Our target was a putative ester cyclase from Hyphomicrobiales. The site was a surface of strands and adjoining loops, edged by a little helix, where acidic side chains, histidines and an arginine lay among small hydrophobic patches.

Here is the target sequence: MSLEDIAQRWMQFWQGGSLASFGDLHAPHFIDHSAAGRAADREGLLQGIRDLYAAFPDFHADIDLLAVDVSKGLVTIRWSATGHMHGRFLDAEPTGRLVGFSGIEIIRVREGQVVDRWGEWDEPSIREQIGAAPRA

The starting binder was an antibody Fv: VH: QVQLVQSGAEVKKPGSSVKVSCEASGVTFGSAIVSWVRQAPGQGLEWMGGIFPTVERTNYAQKFQGRVTITADGLTSTVYMELSRLRSEDTAVYFCARVRQPTRSTQILNAIWGQGTMVTVSA VL: DIQMTQSPSSLSASVGDRVTITCRASQSVENYLNWYQQKPGKAPSLLIFSANRLRSGVPSRFSGSGSGTDFTLTISSLQPEDFATYYCQQLFMLPWTFGQGTKVEIK

Computed backbone of the complex, before any changes:
């Protein structure tokens, strides 16, 4: 399975797909380097996914660009997403509006499994859209 | 082939309830919103409410709040709309629609409508 | 709730005419606006999403423009199959309200 195929399957968790294969796709020693206060393991990432869908039940990300480094086992994913705010997020009450998201994910793959994640998104834009206070 | 298939036409008496089903074929509902939209004879489209099937949360238009109930069954990929205390004014075609919003950087929209269900309310 | 007002409510046109239908939102919906075509006895059919993006398979004579509160659907050269009712719908905020519709009739 190519690195691109693994990245496509990984992104399905952010496209409303089943979470049933989450454990199989992530190595036991997976590290989330962008855990943002969650546990930095597989369970922490899974909880982050659940929390996102609780706030934006129709969240759906599309892949805008993939960049692959086969020798390092790295995939960079430039993505964009939308979802309607139907739950609390970033200490803001749900507004019912559509929210736009964009960001970058980097995953490292070893032996067909994801072993590392780095993720960043445009949080100032999200806060502005939902009426949340700027980060201090 | 991806489609939404609705239950058949119904004739109901005033004061009763109707429950219309909407089954996804060839696709799951996923993270999309499933809406119910009605159209009385000769009238425009009217959004009644919607459900987020993955979390079974609903949003209802004010006009229908208290009379409409939308539910989902993930095992059968089916959404239901129940309208209670029917009146002759509720005579309409009822549509379900699954809509997933495009992202800012993509142009893919997945909007699928059911065929419609005629509900006639008469004495 | 965001109100959507279409104009005109109806129009008469001949094959080959340029037809313009407008839709105004009571507050900004950014670009989250769909246009639908509906023929009698049928479900609505999506023409345009995100204000200006044609659904795959929709003829290029259809175009959409606008953002924020003011939107336009244009049919550059009306064809016999285009006689129908057209609706806008905002999908920015629940409830997802429709315009009242515009019926395009043969002159």
């Amino acid at each position: 399975m190519s690195l691109e195929d693994i990245a496509q399957r990984w992104m399905q968790f952010w496209q409303g797909g089943s979470l049933a294969s989450f454990g199989d796709l992530h190595a036991p020693h997976f590290i989330d380097h962008s855990a943002a206060g969650r546990a930095a393991d597989r369970e922490g990432l899974l909880q982050g996914i659940r929390d996102l869908y609780a706030a934006f039940p129709d969240f759906h990300a599309d892949i805008d660009l993939l960049a692959v480094d086969v020798s390092k086992g790295l995939v960079t994913i430039r993505w964009s997403a939308t979802g309607h705010m139907h739950g609390r997020f970033l200490d803001a009450e749900p507004t019912g509006r559509l929210v736009g998201f964009s960001g970058i994910e980097i995953i490292r793959v070893r032996e067909g499994q994801v072993v590392d994640r780095w993720g960043e998104w445009d949080e100032p834009s999200i806060r502005e859209q939902i009426g949340a206070a700027p980060r201090a | 082939q991806v489609q939404l298939v609705q239950s058949g036409a119904e004739v109901k008496k005033p004061g009763s309830s109707v429950k219309v089903s909407c089954e996804a074929s060839g696709v799951t509902f996923g993270s999309a919103i499933v809406s119910w939209v009605r159209q009385a004879p000769g009238q425009g489209l009217e959004w009644m409410g919607g459900i987020f099937p993955t979390v079974e949360r609903t949003n209802y238009a004010q006009k229908f709040q208290g009379r409409v109930t939308i539910t989902a069954d993930g095992l059968t990929s089916t959404v239901y709309m129940e309208l209670s205390r029917l009146r002759s004014e509720d005579t309409a075609v009822y549509f379900c629609a699954r809509v997933r919003q495009p992202t800012r950087s993509t142009q893919i929209l997945n909007a699928i409508w059911g065929q419609g269900t005629m509900v006639t309310v008469s004495a | 709730d965001i109100q959507m007002t279409q104009s005109p409510s109806s129009l008469s046109a001949s094959v080959g005419d340029r037809v313009t239908i407008t839709c105004r939102a009571s507050q900004s919906v950014e670009n989250y606006l769909n246009w639908y075509q509906q023929k009698p006895g049928k479900a609505p059919s999506l023409l345009i999403f995100s204000a200006n993006r044609l659904r795959s398979g929709v003829p290029s004579r259809f175009s959409g423009s606008g953002s924020g509160t003011d939107f336009t659907l244009t049919i550059s050269s009306l064809q016999p199959e285009d006689f129908a009712t057209y609706y806008c719908q905002q999908l920015f905020m629940l409830p997802w309200t429709f315009g009242q519709g515009t019926k395009v009739e043969i002159k």

I will mark the antibody's heavy and light chain residues H: and L:, numbered sequentially along each chain, and leave target residues without a prefix. All the structures and binding effects I describe were computed, and none was measured.

In the starting model, heavy CDR1 and CDR2 lay against Pro57, Asp58 and His86. Heavy CDR3 reached across the strands bearing His60, Asp62, Asp64, Ser80 and Thr82. The light chain met Gly96, Arg97 and Leu98, and both chains converged on His84. Each mutant was built from the best design so far, the incumbent, and compared with it.

The first mutant had aspartate in place of both H:Val55 and H:Arg57, and phenylalanine in place of L:Trp96. It was predicted to diminish binding greatly, and gave no reliable model of the complex. The valine had rested on Pro57, the arginine had hydrogen-bonded to the backbone of Ala54 and His86, and the tryptophan had both packed against His84 and hydrogen-bonded to it. Aspartate suits neither a nonpolar contact nor a hydrogen-bond donor's role, and phenylalanine lacks the indole NH. Any of these mutations could have been responsible.

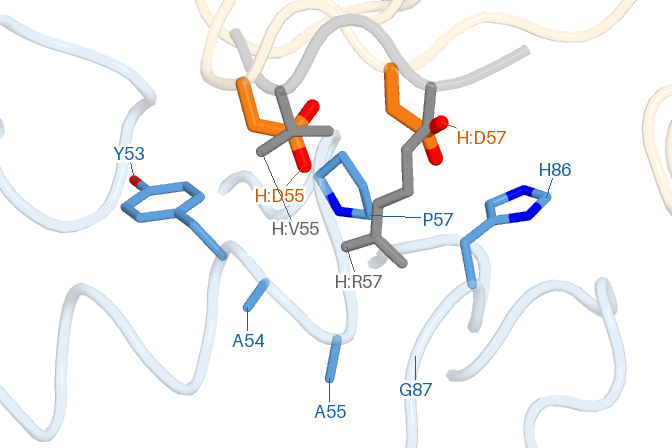
Aspartate in place of H:Arg57 and H:Val55 near Ala54, Pro57 and His86, with old side chains in gray, new ones in orange and target residues in blue. Here and below, any dashes link polar atoms that lie close in one sampled model; some don't hold up in repeat predictions, and the text doesn't count them.

Next came threonine in place of H:Ser31, isoleucine in place of H:Thr54 and aspartate in place of H:Thr103. The modelled interface deteriorated sharply, leaving the antibody's position uncertain. H:Ser31 had touched Asp58 and bonded to the Phe59 backbone, while H:Thr54 had only grazed Pro57. H:Thr103 had nestled against Asp62, Ser80 and Ala81, so an aspartate there might have been repelled by Asp62, although that mutation was never tried alone.

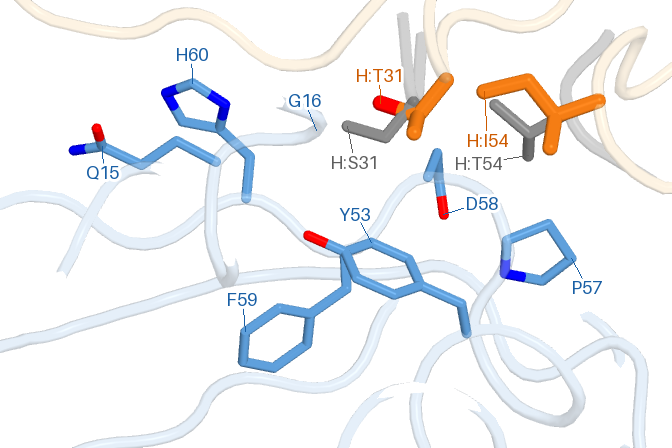
Threonine in place of H:Ser31 and isoleucine in place of H:Thr54, near Pro57, Asp58 and Phe59.

With glutamine in place of L:Glu30, predicted binding was essentially unchanged. The glutamate had formed a salt bridge with Arg97, and the neutral amide found no lasting partner. I would infer that this bridge contributed little, as is common when water competes for both charges. The incumbent stayed.

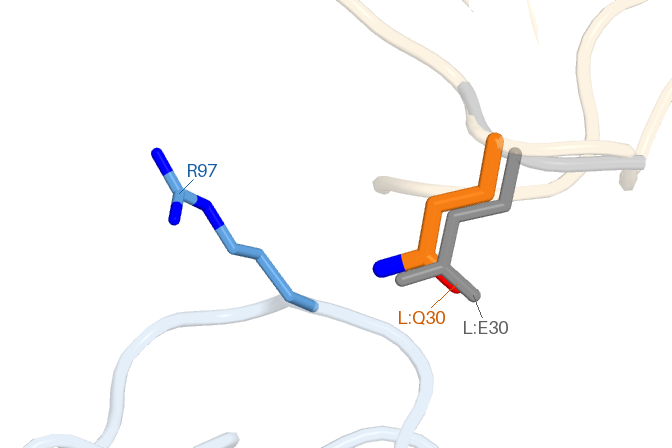
Glutamine in place of L:Glu30, shown with Arg97.

We then had alanine in place of H:Ser31, lysine in place of H:Arg57 and arginine in place of H:Gln101. Together they were predicted to diminish binding severely, and no convincing complex emerged. Alanine removed the hydroxyl beside the Phe59 backbone, and lysine kept arginine's charge without its broad hydrogen-bonding group. The new arginine brought a charge to where glutamine had lain against His84 and Leu98. That may have been costly, but the three effects could not be separated.

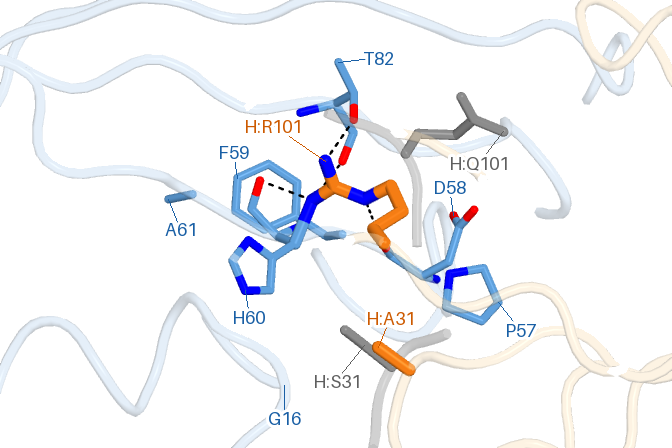
Arginine in place of H:Gln101 and alanine in place of H:Ser31, with Asp58, Phe59, His60 and Thr82.

When aspartate stood in place of L:Phe92, the modelled interface deteriorated. Phenylalanine had packed on Arg97 while its backbone paired with that of Leu98. Aspartate exchanged these contacts for a salt bridge to Arg97 and a backbone hydrogen bond to His84. Elsewhere, H:Thr54 gained contact with Tyr53, but L:Leu94 lost its backbone bond to Gly96, and H:Ile33 came away from Asp58 and His84. The charge pair apparently could not make up for the ring and the backbone pairing along this strand.

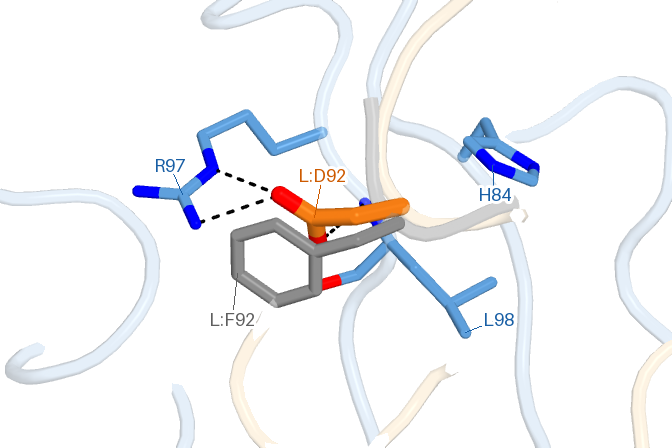
Aspartate in place of L:Phe92, with His84, Arg97 and Leu98.

Another mutant combined phenylalanine in place of H:Ser31, glycine in place of H:Pro102 and arginine in place of H:Ser105. This was predicted to diminish binding. The phenylalanine lay against Gly16, giving up serine's contacts with Asp58 and Phe59. The glycine lost proline's backbone hydrogen bond to Thr82, perhaps because the loop became more flexible. The arginine formed a salt bridge with Asp64, replacing hydrogen bonds to Asp64 and Ser80. Packing of H:Ile33 on His84 and of H:Arg100 on His60 also disappeared. Again a new salt bridge had come with the loss of several close contacts.

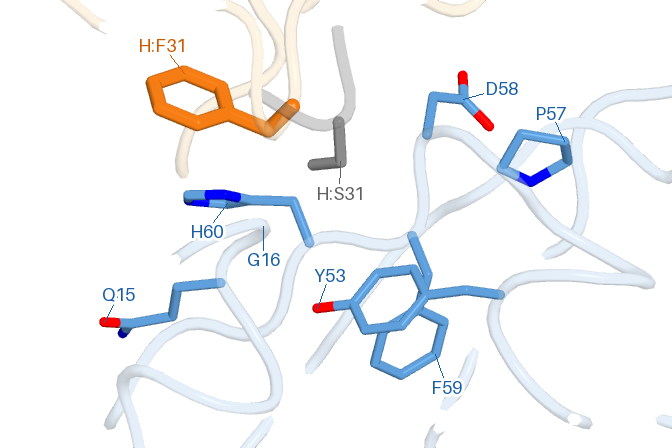
Phenylalanine in place of H:Ser31, near Gly16, Asp58 and Phe59.

Tyrosine in place of H:Arg57, leucine in place of L:Tyr32 and asparagine in place of L:Phe92 came together. The modelled interface deteriorated drastically, with no dependable placement of the antibody. The light chain had given up the aromatic rings that lay on Leu98 and Arg97, while the heavy chain lost the arginine that bonded to Ala54 and His86. Disturbing both sides of the site at once may have been too much.

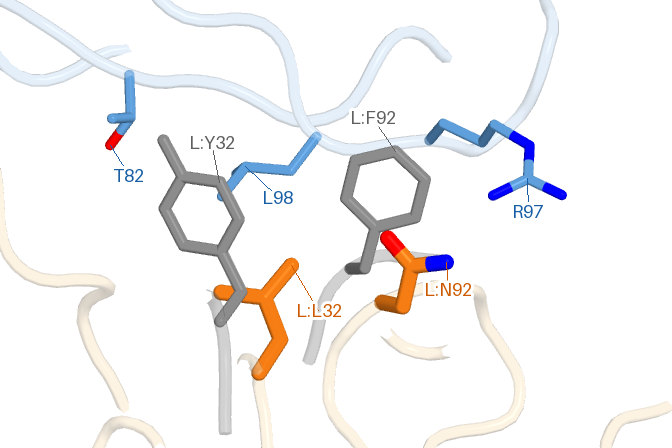
Asparagine in place of L:Phe92 and leucine in place of L:Tyr32, with Thr82, Arg97 and Leu98.

Valine in place of H:Phe52 was predicted to diminish binding greatly, and the complex could no longer be modelled with confidence. Here a single mutation was responsible. The phenylalanine had spanned Pro57, Asp58, His84 and His86. Valine is also hydrophobic, but was probably too short to fill that space and offered no flat face to the proline and histidine rings.

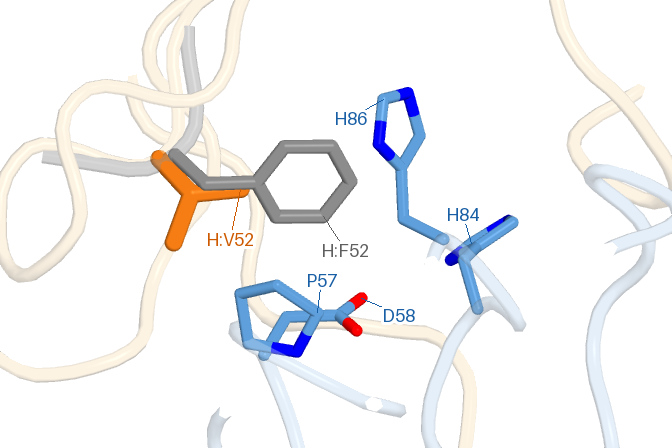
Valine in place of H:Phe52, laid onto the earlier design's pose, with Pro57, Asp58, His84 and His86.

Serine in place of H:Thr54 left the modelled interface about as good as before. Both residues merely brushed Pro57. Serine keeps the hydroxyl, and the missing methyl group had apparently been doing little. The incumbent was retained.

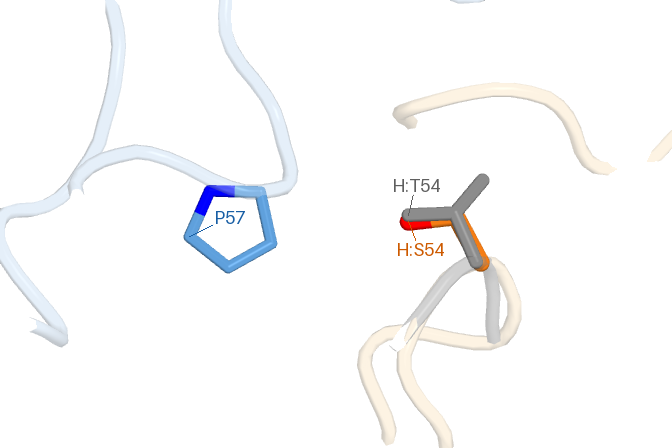
Serine in place of H:Thr54, beside Pro57.

Lysine in place of L:Glu30 reversed a charge, and predicted binding held roughly level. The bridge to Arg97 vanished, and the lysine only skimmed Gln129. L:Phe92 gained packing on Leu98, and H:Arg104 drew near the like-charged Arg78. Meanwhile H:Ile33 lost His84, H:Ser105 lost Ser80 and L:Leu94 lost Gly96. Like the glutamine, this suggested that the charge at L:30 mattered little, and it was not carried forward.

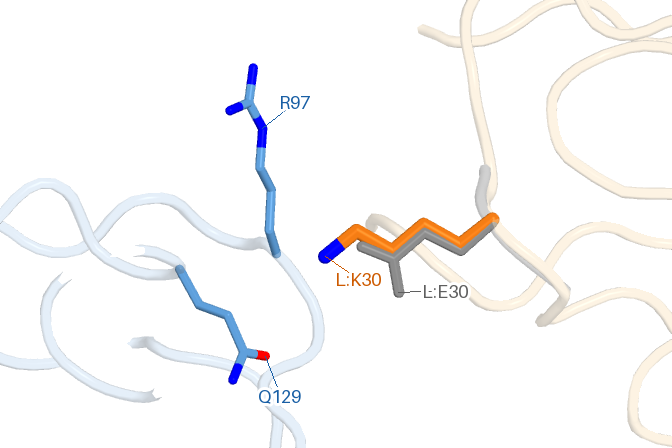
Lysine in place of L:Glu30, with Arg97 and Gln129.

With lysine in place of H:Gly30, there was no appreciable change in predicted binding. The lysine packed on Gly16, which glycine had scarcely reached. Its neighbour H:Ser31 gained a hydrogen bond to the Gly16 backbone but left Asp58, and H:Ser105 lost its bond to Ser80. Gains and losses seemed to cancel, and the starting design remained the incumbent.

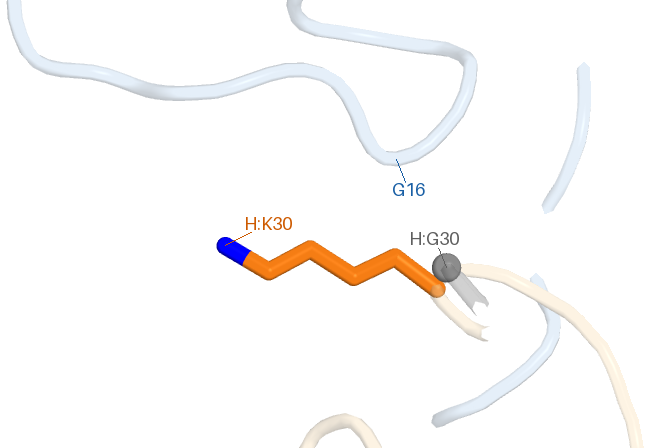
Lysine in place of H:Gly30, beside Gly16.

Methionine in place of H:Gln101 was predicted to boost binding greatly. Its partners were the same as glutamine's, His84 and Leu98. In addition, L:Leu94 now packed on His84, and H:Arg104 approached Arg78, which was hardly an obvious benefit. The likely explanation was the chemistry of the side chain. Glutamine had held a polar amide against a ring and a leucine with no hydrogen bond to the target. Methionine offered similar reach and a flexible, nonpolar surface. This mutant became the incumbent.

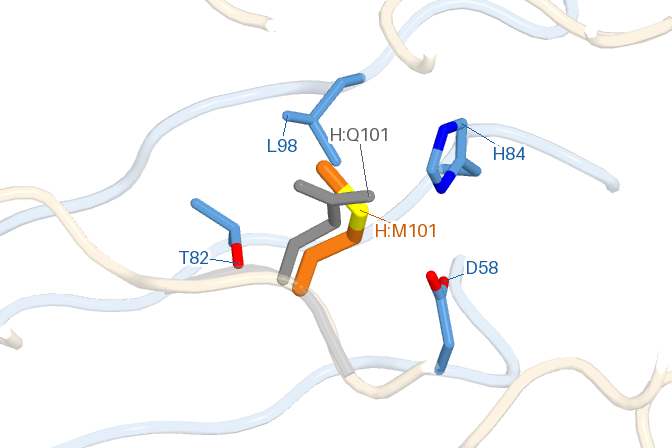
Methionine in place of H:Gln101, with Asp58, Thr82, His84 and Leu98.

On that background came alanine in place of H:Arg57, tyrosine in place of H:Arg100 and isoleucine in place of H:Ser105. The modelled interface was about equal to the incumbent's. Alanine still touched His86 but lost the bonds to the target backbone. Tyrosine packed on His60 as arginine had, and isoleucine traded a hydrogen bond to Asp64 for packing on Asp64 and Ser80. His60 gained contact with H:Ser31 and lost it with H:Thr103, and H:Ser31 also bonded to the Gly16 backbone. So H:Arg57 was dispensable in this combination, a reason for caution in blaming it for earlier losses. These mutations were not kept.

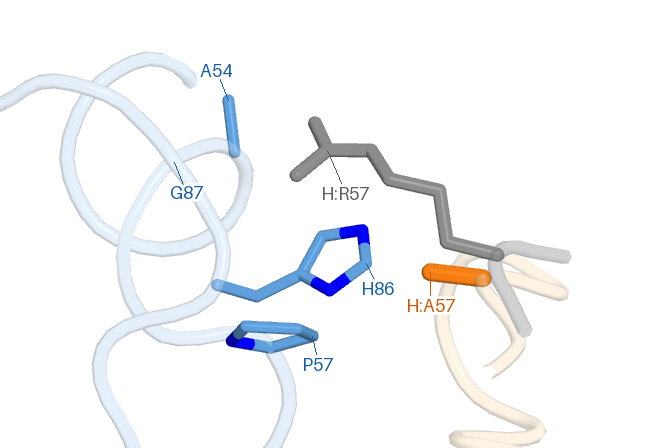
Alanine in place of H:Arg57, with Ala54, Pro57, His86 and Gly87.

Tyrosine in place of L:Phe92 was predicted to diminish binding. It preserved the packing on Arg97 and the backbone pairing with Leu98, and added a hydrogen bond to Arg97. The only loss was the proximity of H:Arg104 to Arg78, so the contacts did not explain the result. Every replacement tried here was more polar than phenylalanine, which hinted at a preference for a nonpolar ring.

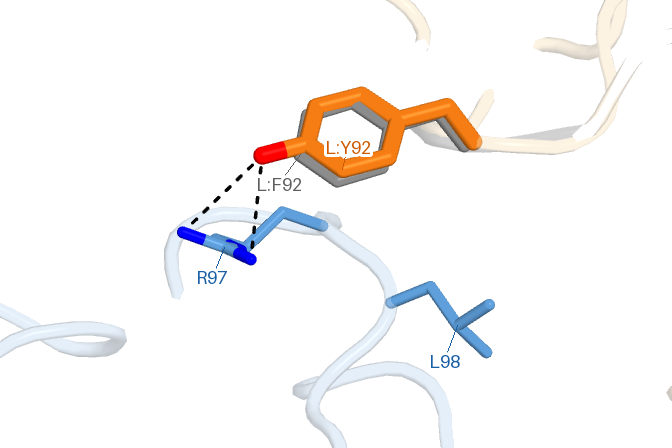
Tyrosine in place of L:Phe92, with Arg97 and Leu98.

Then came alanine in place of H:Ser105, serine in place of H:Thr106 and glutamate in place of L:Met93. The modelled interface improved. Alanine gave up the hydrogen bond to Asp64, but packed on Asp62 and Asp64 and bonded to Ser80 through its backbone. Serine preserved threonine's packing and hydrogen bond with Asp62. Glutamate lay along Arg97 as methionine had and added a salt bridge, while L:Glu30 lost its own. A closer fit of heavy CDR3, a better placed charge, or both could have helped. All three mutations were carried forward.

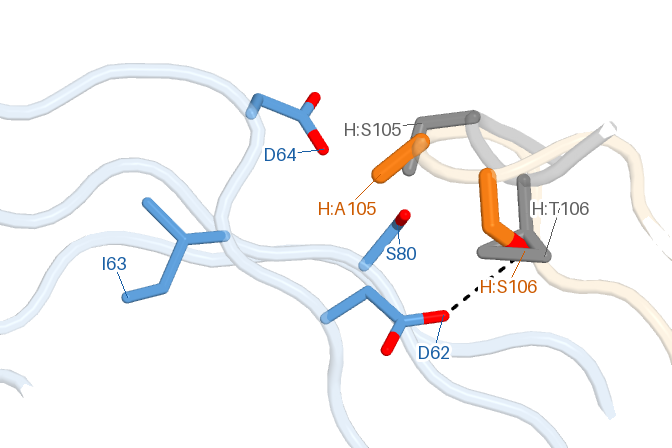
Alanine in place of H:Ser105 and serine in place of H:Thr106, with Asp62, Ile63, Asp64 and Ser80.

That mutant was the best design overall. It carried H:Met101, H:Ala105, H:Ser106 and L:Glu93, its interface was modelled with confidence, and it was predicted to bind far better than the starting antibody.

Here is its sequence: VH: QVQLVQSGAEVKKPGSSVKVSCEASGVTFGSAIVSWVRQAPGQGLEWMGGIFPTVERTNYAQKFQGRVTITADGLTSTVYMELSRLRSEDTAVYFCARVRMPTRASQILNAIWGQGTMVTVSA VL: DIQMTQSPSSLSASVGDRVTITCRASQSVENYLNWYQQKPGKAPSLLIFSANRLRSGVPSRFSGSGSGTDFTLTISSLQPEDFATYYCQQLFELPWTFGQGTKVEIK

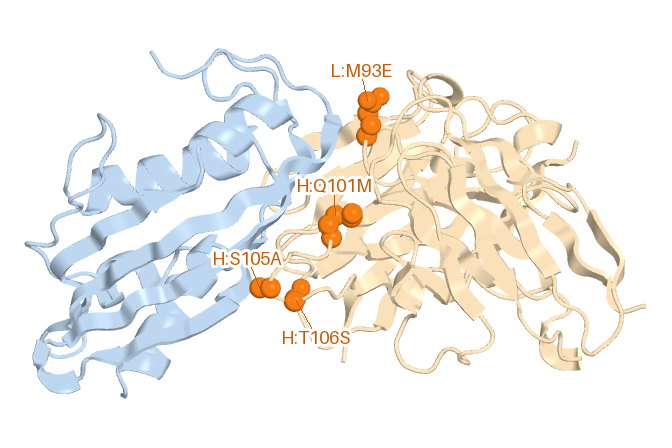
The whole final complex, with the target in pale blue, the binder in pale orange and side chains that differ from the start as orange spheres.

So what did this target want? The predictions favored nonpolar packing around His84 and its neighbours. The clearest evidence was for methionine at H:101 against His84 and Leu98, a large ring at H:52 among Pro57, Asp58 and His86, and phenylalanine at L:92 against Arg97. The best design also kept L:Trp96 on His84 and the backbone bonds to Thr82, Gly96 and Leu98, though their contributions were not isolated.

Beside Asp62 and Asp64, the favored combination had small, uncharged residues at H:103, H:105 and H:106, with a hydroxyl available to Asp62. It also had glutamate at L:93, both packing and pairing with Arg97. Positions L:30, H:30 and H:54 tolerated the single mutations tried there. The predictions argued against shrinking H:Phe52, making L:Phe92 more polar, or giving up close packing and backbone hydrogen bonds for the sake of a salt bridge.